# Changing an antibody Fv against 14-3-3 protein epsilon

The target was 14-3-3 protein epsilon: MADREHFVYQAKLAEQAERYDEMVESMKSVAGKDVELTVEERNLLSVAYKNVIGARRASWRIISSIEQKEESKGGEDKLKMIREYRQTSNKRWVLICRFLS

The starting Fv, numbered sequentially along each chain, was the first reference: VH: DVQLQESGPSLVKPSQTLSLTCSVTGDIDEYDEWSWIRKFPGNRLEYMGYVDSMGLAEYNPSLKSRISITRDTSKNQYYLDLNSVTTEDTATYYCANRELDYWGQGTLVTVSA VL: DIVLTQSPATLSVTPGNSVSLSCRASQSVDVFLHWYQQKSHESPRLLIKYIKKLESGIPSRFSGSGSGTDFTLSINSVETEDFGMYFCQQGQTDIHTFGGGTKLEIK

Backbone model:
């Protein structure tokens, strides 16, 4: 099985399993610098990124809610942990977005 | 700090497409997301939609696929197209970031025969 | 859709007095309730984010309170520059919504 066809099938499995982070990783292996994607591959990549973006927005809202509530309590140690978690999550998001550009 | 400026025609005839450009400068990157908002006569605000960092958009259902929001990241320009306008689309149109803490000055668009 | 209902529609006040503006959401918006001021011929200006977090440069006479579905913007000792429109906005959903606004005017 060609490596490209292998990763496309992995992306389809990940889509069916609703593992969109894994779907993105599989499609990154299909796409490289100067790669012409088929219509199917471009659609799979688009679906994967759209779902990752949606999940990231939901995660951002959850963390923002926790942060604002903890700020009201004055929980300085927990706030530090919350902000560190957000920064780590942002780094992963930046890496995903760089691939598409 | 971020600066946004709307540009486009101030008068559009019914049934035509309203096309506006948002030009953005300042402390921005390719991961920022951008919104269009309008204010009707009578001071009602409507969030129209946004375009994300990948060029995907989501729209207010009230606009029923008449709307298109797109981006040209290389120019830091973001576009609003609103098809088949009527006099009810007369409003001041604003662009803003996704979080709505930076707004353009707004541009009044009148839809009239 | 999350509907935000602001009351009253118009509030007449003598400078120096205090006022409260109400915003009620049709369902919970968690902490994602923000307040804007818009004066004539100006763009909306963010006053308060996350219910009660005062934005930089906004006078301390402004404050926000509430939770879940019921929110209040308070202005202690209204000044002449405070007259204009006030809007609440929810960010709980990807497509934001605004309240209908409260016009604050001189009595």
């Amino acid at each position: 099985m060609a490596d490209r066809e292998h990763f496309v099938y992995q992306a389809k499995l990940a889509e069916q399993a609703e593992r969109y982070d894994e779907m993105v990783e599989s499609m990154k292996s299909v796409a490289g610098k100067d790669v012409e994607l088929t219509v199917e591959e471009r659609n799979l990549l688009s679906v994967a990124y759209k779902n990752v973006i949606g999940a990231r927005r939901a995660s951002w809202r959850i963390i923002s809610s926790i942060e604002q509530k903890e700020e009201s309590k004055g929980g300085e140690d927990k706030l530090k942990m919350i902000r560190e978690y957000r920064q780590t999550s942002n780094k992963r998001w930046v890496l995903i977005c760089r691939f598409l550009s | 700090d971020v600066q946004l400026q709307e540009s486009g025609p101030s008068l559009v005839k019914p049934s035509q497409t309203l096309s506006l450009t948002c030009s953005v400068t300042g402390d921005i990157d390719e991961y920022d997301e951008w919104s269009w908002i309008r204010k009707f006569p009578g001071n009602r605000l409507e969030y129209m939609g946004y375009v994300d960092s990948m060029g995907l958009a989501e729209y207010n259902p009230s606009l029923k696929s008449r709307i298109s929001i797109t981006r040209d990241t290389s120019k830091n320009q973001y576009y609003l197209d609103l098809n088949s306008v009527t006099t009810e689309d007369t409003a001041t149109y604003y662009c803003a970031n996704r979080e709505l803490d930076y707004w353009g000055q707004g541009t009044l668009v009148t839809v009239s025969a | 859709d999350i509907v935000l209902t602001q009351s009253p529609a118009t509030l007449s006040v003598t400078p120096g007095n205090s006022v409260s503006l109400s915003c009620r959401a049709s369902q919970s918006v968690d902490v994602f309730l923000h307040w804007y001021q818009q004066k004539s011929h100006e763009s909306p200006r963010l006053l308060i984010k996350y219910i009660k977090k005062l934005e930089s440069g906004i006078p301390s006479r402004f404050s926000g309170s509430g939770s879940g579905t019921d929110f209040t913007l308070s202005i202690n000792s209204v000044e002449t520059e405070d007259f204009g429109m006030y809007f609440c906005q929810q960010g709980q959903t990807d497509i934001h919504t605004f309240g209908g606004g409260t016009k604050l005017e001189i009595k």

All structures, and every verdict on whether a change strengthened, weakened or maintained binding, were computed rather than measured.

## Trial 1: heavy-chain L56->I and light-chain D94->Y

Predicted affinity fell sharply with heavy-chain L56->I and light-chain D94->Y. L56 in CDR-H2 had only grazed target K50, whereas D94 in CDR-L3 had formed a salt bridge with target R61. The variant could not be placed reliably. Losing the charge was a plausible cause, though the two changes were not separated.

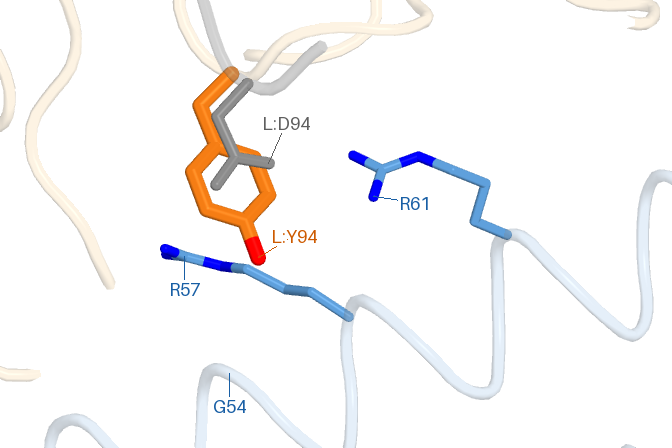
Light-chain D94->Y near target G54, R57 and R61, with the old side chain gray, the new one orange and target residues blue. Here and below, any dashes link polar atoms that lie close in one sampled model; the text goes by what most predictions agree on, which may be fewer bonds.

## Trial 2: light-chain V31->S and Q92->W

Together, light-chain V31->S and Q92->W were predicted to diminish binding greatly. V31 in CDR-L1 had rested against target S65, Q68 and K69, and the backbone of Q92 in CDR-L3 had hydrogen-bonded to target R61. Serine may have offered too little packing, or tryptophan too much bulk, but no dependable structure emerged to tell.

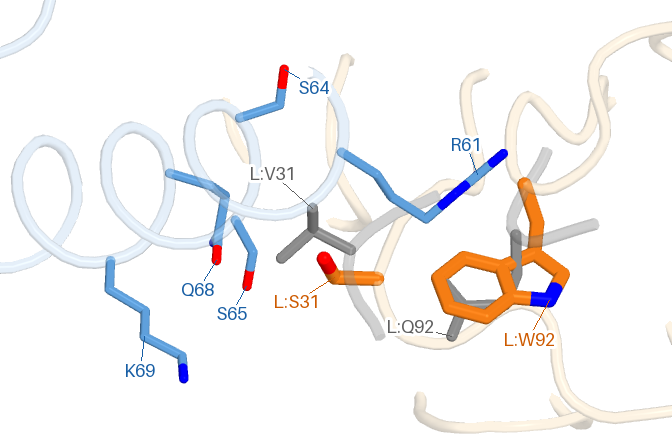
Light-chain V31->S and Q92->W with target R61, S64, S65, Q68 and K69.

## Trial 3: heavy-chain E33->Q

With heavy-chain E33->Q, the Fv was predicted to bind far more weakly. This CDR-H1 glutamate had made a salt bridge with target R57, and the variant's placement was uncertain. Glutamine has nearly the same shape but is neutral, which suggested that the charge itself mattered.

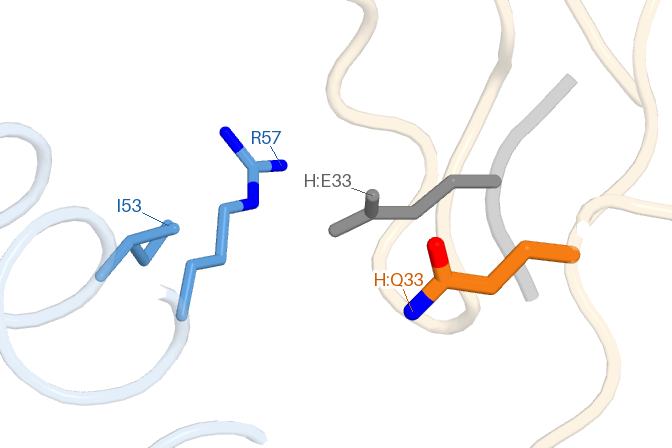
Heavy-chain E33->Q beside target I53 and R57.

## Trial 4: heavy-chain Y50->S and light-chain D94->K

Pairing heavy-chain Y50->S with light-chain D94->K greatly reduced predicted binding. Y50 in CDR-H2 had lain against target R57 and hydrogen-bonded to it, while D94 had paired with target R61. The new contacts were unresolved. Lysine probably repelled the arginine, although the serine may also have contributed.

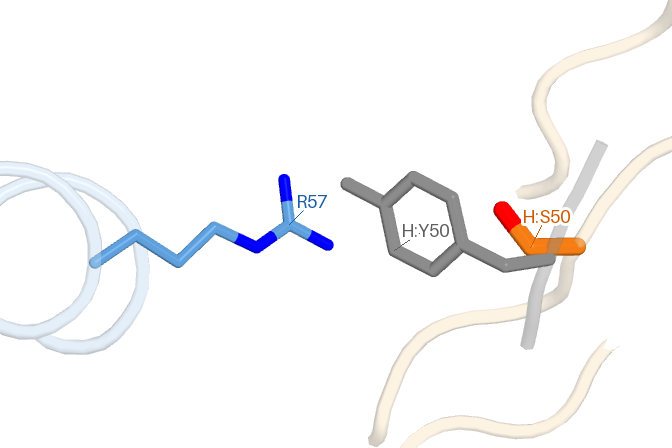
Heavy-chain Y50->S next to target R57.

## Trial 5: light-chain D30->T

Light-chain D30->T caused a large decrease in predicted affinity. In CDR-L1, the aspartate had made a hydrogen bond to target S65 and a salt bridge with target K69. No reliable complex was obtained, but neutral threonine cannot form that bridge, a likely reason for the loss.

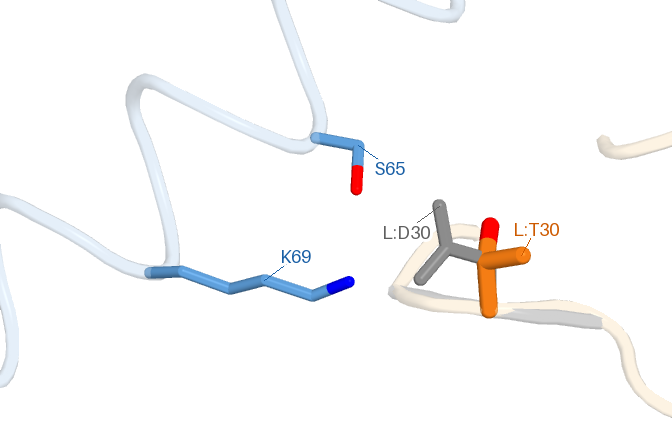
Light-chain D30->T near target S65 and K69, with the variant overlaid on the earlier design's pose.

## Trial 6: light-chain F32->L

Predicted binding was much reduced by light-chain F32->L. This CDR-L1 ring had packed against target R61, S64 and S65. Leucine is also hydrophobic, so the broad, flat aromatic face may have been what counted, though the variant's own contacts remained uncertain.

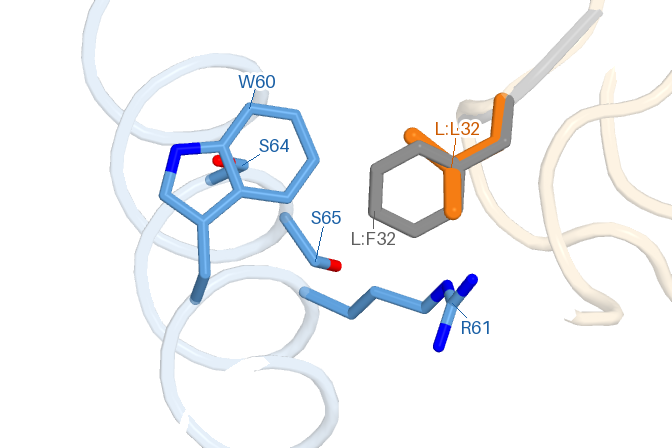
Light-chain F32->L, superimposed on the earlier design's pose, with target W60, R61, S64 and S65.

## Trial 7: heavy-chain R98->S and light-chain F32->L

When heavy-chain R98->S accompanied light-chain F32->L, predicted affinity fell far below that of the reference. R98 in CDR-H3 had held a positive charge close to target R57 and R61. Removing that possible repulsion apparently could not make up for the lost ring, and no convincing binding mode appeared.

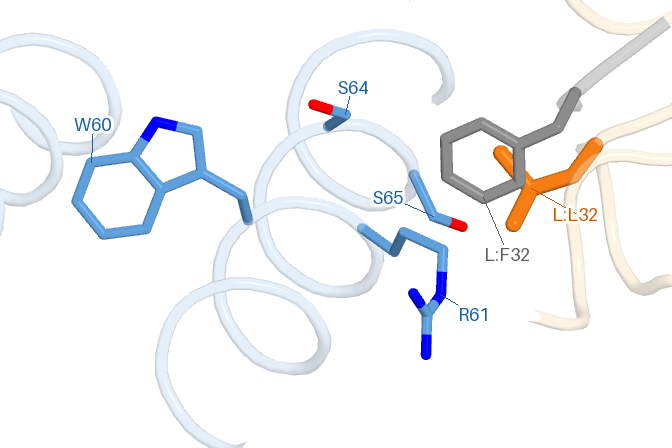
Light-chain F32->L among target W60, R61, S64 and S65.

## Trial 8: heavy-chain R98->K

Heavy-chain R98->K left predicted binding essentially unchanged. Lysine kept a positive charge near target R57 and R61, so the local electrostatics were probably similar. Heavy-chain D52 lost its salt bridge with target R57 at no evident cost. The change was not kept.

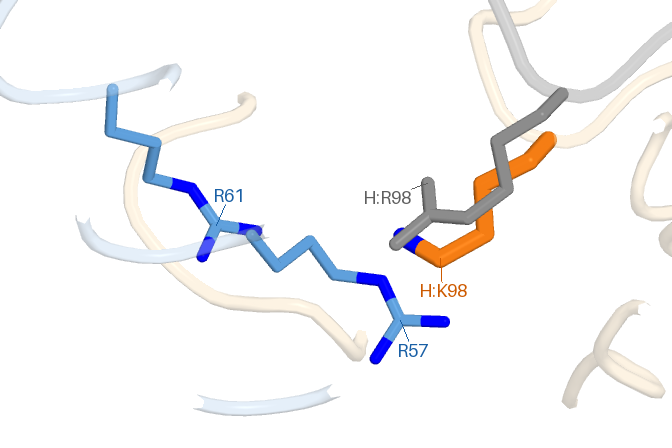
Heavy-chain R98->K near target R57 and R61.

## Trial 9: heavy-chain I28->S and S53->M

Predicted affinity stayed about level with heavy-chain I28->S and S53->M. Position 28 in CDR-H1 had no lasting target contact in either form. In CDR-H2, S53 had brushed target W93 and C97, and methionine settled against C97. Heavy-chain Y31 meanwhile lost its packing with target V94, perhaps cancelling any gain. Neither change was retained.

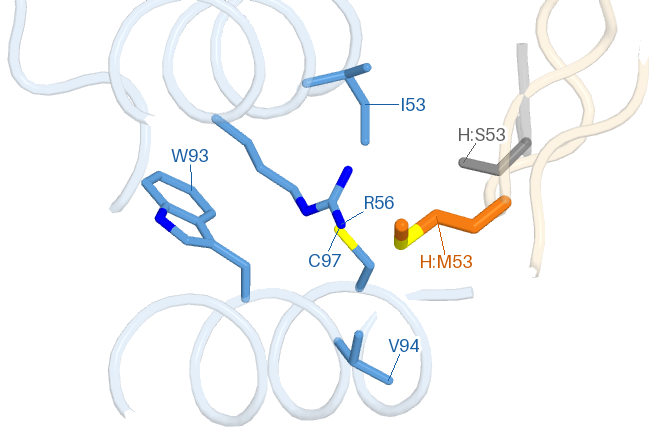
Heavy-chain S53->M with target I53, R56, W93, V94 and C97.

## Trial 10: heavy-chain Y50->H

Heavy-chain Y50->H was predicted to diminish binding. Tyrosine had provided packing and a hydrogen bond to target R57, whereas histidine's contacts could not be established. Its polar ring may have been a poor neighbour for the arginine. The starting Fv was still the reference.

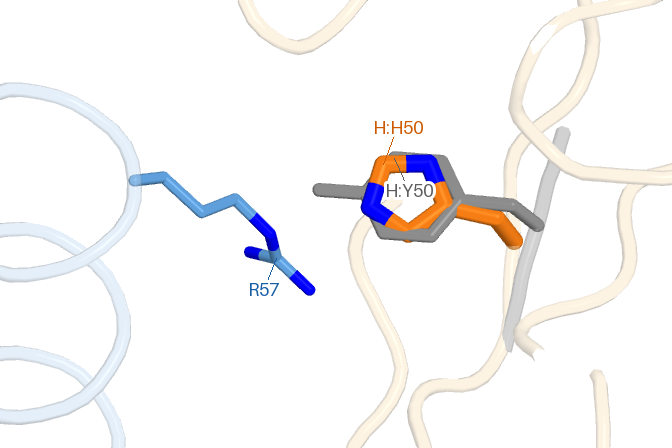
Heavy-chain Y50->H beside target R57.

## Trial 11: heavy-chain Y31->I and Y50->L

With heavy-chain Y31->I and Y50->L, predicted affinity rose, and this variant became the reference. Y31 in CDR-H1 had packed against target V94, C97 and R98, yet isoleucine made no stable contact. L50 lacked the tyrosine's hydrogen bond and only skimmed target R57.

The gains appeared elsewhere: heavy-chain D52, L56 and E99 now packed against target I53, Y49 and W60, respectively. Removing the bulky rings may have let the Fv settle differently, but neither change could be credited alone.

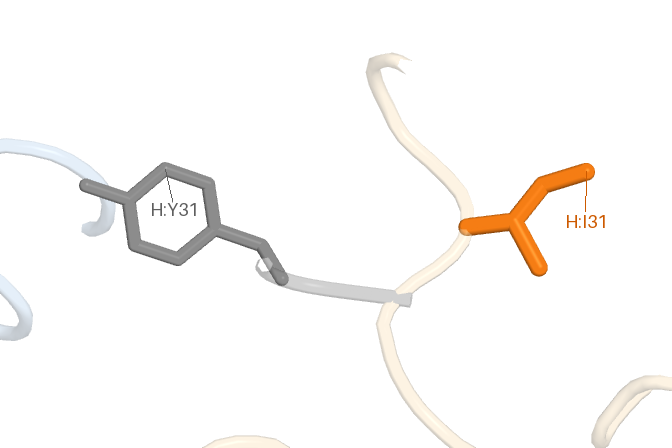
Heavy-chain Y31->I, with the old binder overlaid on the new pose and no target residue near enough to draw.

## Trial 12: heavy-chain D32->N and light-chain Y50->P

The variant carrying heavy-chain D32->N and light-chain Y50->P was predicted to bind more weakly than the new reference. Position 32 in CDR-H1 had no persistent target contact before or after, and proline in CDR-L2 met target Q68 as tyrosine had. Heavy-chain E30 even gained a salt bridge with target R98, so the contacts did not explain the decline.

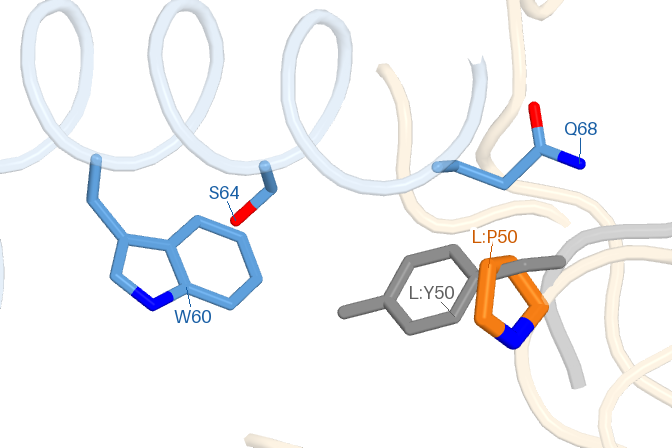
Light-chain Y50->P with target W60, S64 and Q68.

## Trial 13: heavy-chain E58->M

After heavy-chain E58->M, predicted binding was about the same. The CDR-H2 glutamate had only lightly touched target K50 and R57, and methionine just reached R57. Little seemed to be lost or gained, and the glutamate stayed.

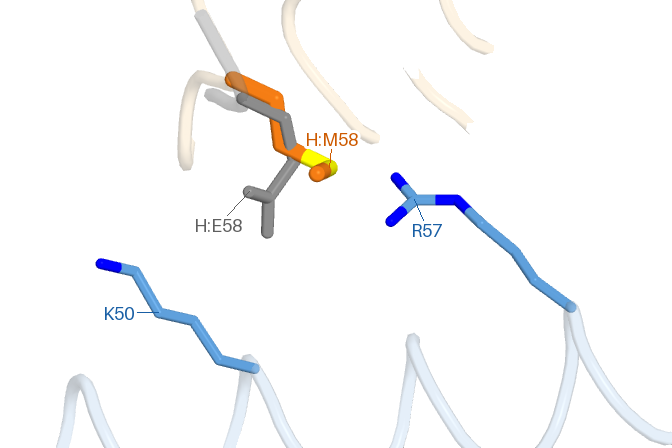
Heavy-chain E58->M near target K50 and R57.

## Trial 14: light-chain D94->S

Predicted affinity decreased steeply with light-chain D94->S. In the reference, D94 lay against target R57 and formed salt bridges with both R57 and R61, while serine scarcely reached R61. Heavy-chain D52 also lost its packing with target I53.

Heavy-chain E58 gained a bridge to target R57, and heavy-chain R98 no longer sat near the two target arginines, but this did not compensate. The single change supported what trials 1 and 4 had suggested: this position favored an acid.

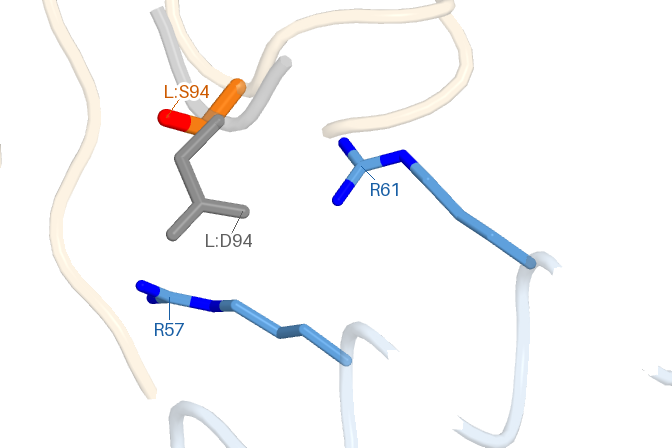
Light-chain D94->S beside target R57 and R61.

## Trial 15: heavy-chain I31->T

Heavy-chain I31->T was predicted to boost binding and was carried into the reference. Where isoleucine had found no steady partner, threonine nestled against target W93, V94 and C97. Heavy-chain E30 gained a salt bridge with target R98 and heavy-chain L56 reached target S46, although heavy-chain D52 lost its bridge to target R57. Threonine is branched like isoleucine but smaller and more polar, which may have let the loop approach this helix.

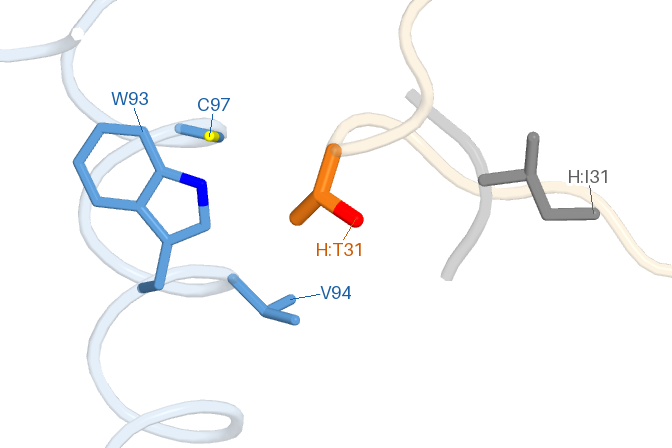
Heavy-chain I31->T with target W93, V94 and C97, the old binder superimposed on the new pose.

## Trial 16: heavy-chain M54->F and L56->Y

Heavy-chain M54->F and L56->Y improved predicted binding, and both CDR-H2 changes entered the reference. M54 had contacted target Y49, I53, C97 and L100; phenylalanine kept these and added target V52 and W93. Y56 preserved leucine's contacts with target S46, Y49 and K50, and heavy-chain E58 gained a salt bridge with target R57. The phenylalanine ring plausibly filled the hydrophobic patch more fully, but its share of the gain was not isolated.

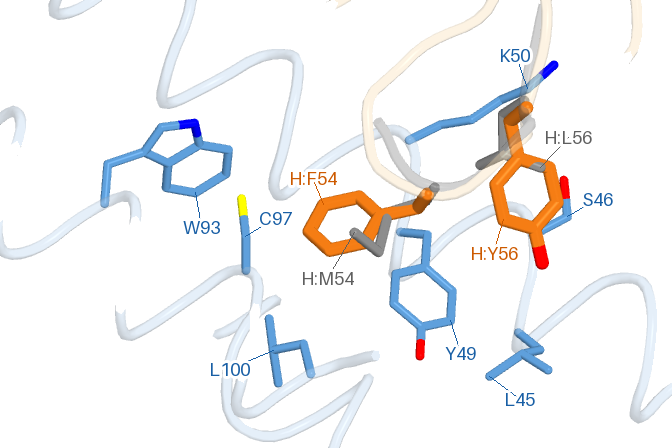
Heavy-chain M54->F and L56->Y among target L45, S46, Y49, K50, W93, C97 and L100.

## Trial 17: heavy-chain T31->I and F54->R

Combining heavy-chain T31->I with F54->R made predicted affinity fall sharply. Isoleucine gave up threonine's packing with target W93, V94 and C97. Arginine still met target Y49 and C97, and hydrogen-bonded to target S101 and the C97 backbone, but lost target V52, I53, W93 and L100. Heavy-chain E30 also parted from target R98, and heavy-chain D52 from target I53.

The hydrogen bonds apparently could not replace the lost contacts. Because isoleucine had already fared worse than threonine, the arginine could not take all the blame.

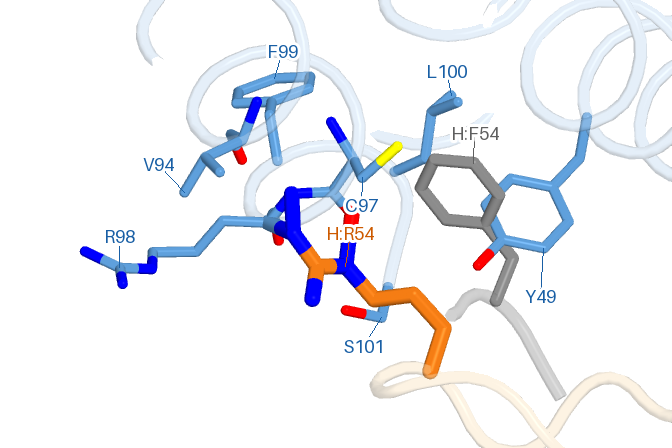
Heavy-chain F54->R with target Y49, V94, C97, R98, F99, L100 and S101.

## The final design

The best design was the reference from trial 16, predicted to bind far more tightly than the starting Fv. It carried heavy-chain Y31->T, Y50->L, M54->F and L56->Y with the original light chain, and its interface was modelled with confidence.

Final sequences: VH: DVQLQESGPSLVKPSQTLSLTCSVTGDIDETDEWSWIRKFPGNRLEYMGLVDSFGYAEYNPSLKSRISITRDTSKNQYYLDLNSVTTEDTATYYCANRELDYWGQGTLVTVSA VL: DIVLTQSPATLSVTPGNSVSLSCRASQSVDVFLHWYQQKSHESPRLLIKYIKKLESGIPSRFSGSGSGTDFTLSINSVETEDFGMYFCQQGQTDIHTFGGGTKLEIK

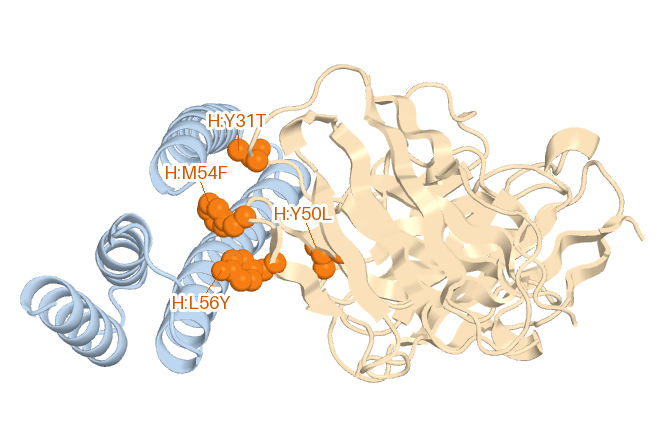
The whole final complex, with the target pale blue, the binder pale orange and side chains that differ from the start as orange spheres.

## What this target wants from a binder

The predictions favored acids facing the target's basic residues: heavy-chain E33 at target R57, light-chain D94 at target R57 and R61, and light-chain D30 at target K69. They also favored an aromatic ring at light-chain position 32, against target W60, R61 and S64.

On the heavy chain, they preferred a compact threonine at position 31, beside target W93, V94 and C97. Aromatic residues at positions 54 and 56 did well as a pair, covering the largely hydrophobic surface around target Y49. Leucine at position 50 was supported only alongside another change.

The changes to avoid, by these predictions, were neutralizing any of those three acids, trading the light-chain F32 ring for leucine, placing histidine at heavy-chain position 50 and, probably, putting a charge into the hydrophobic patch at heavy-chain position 54.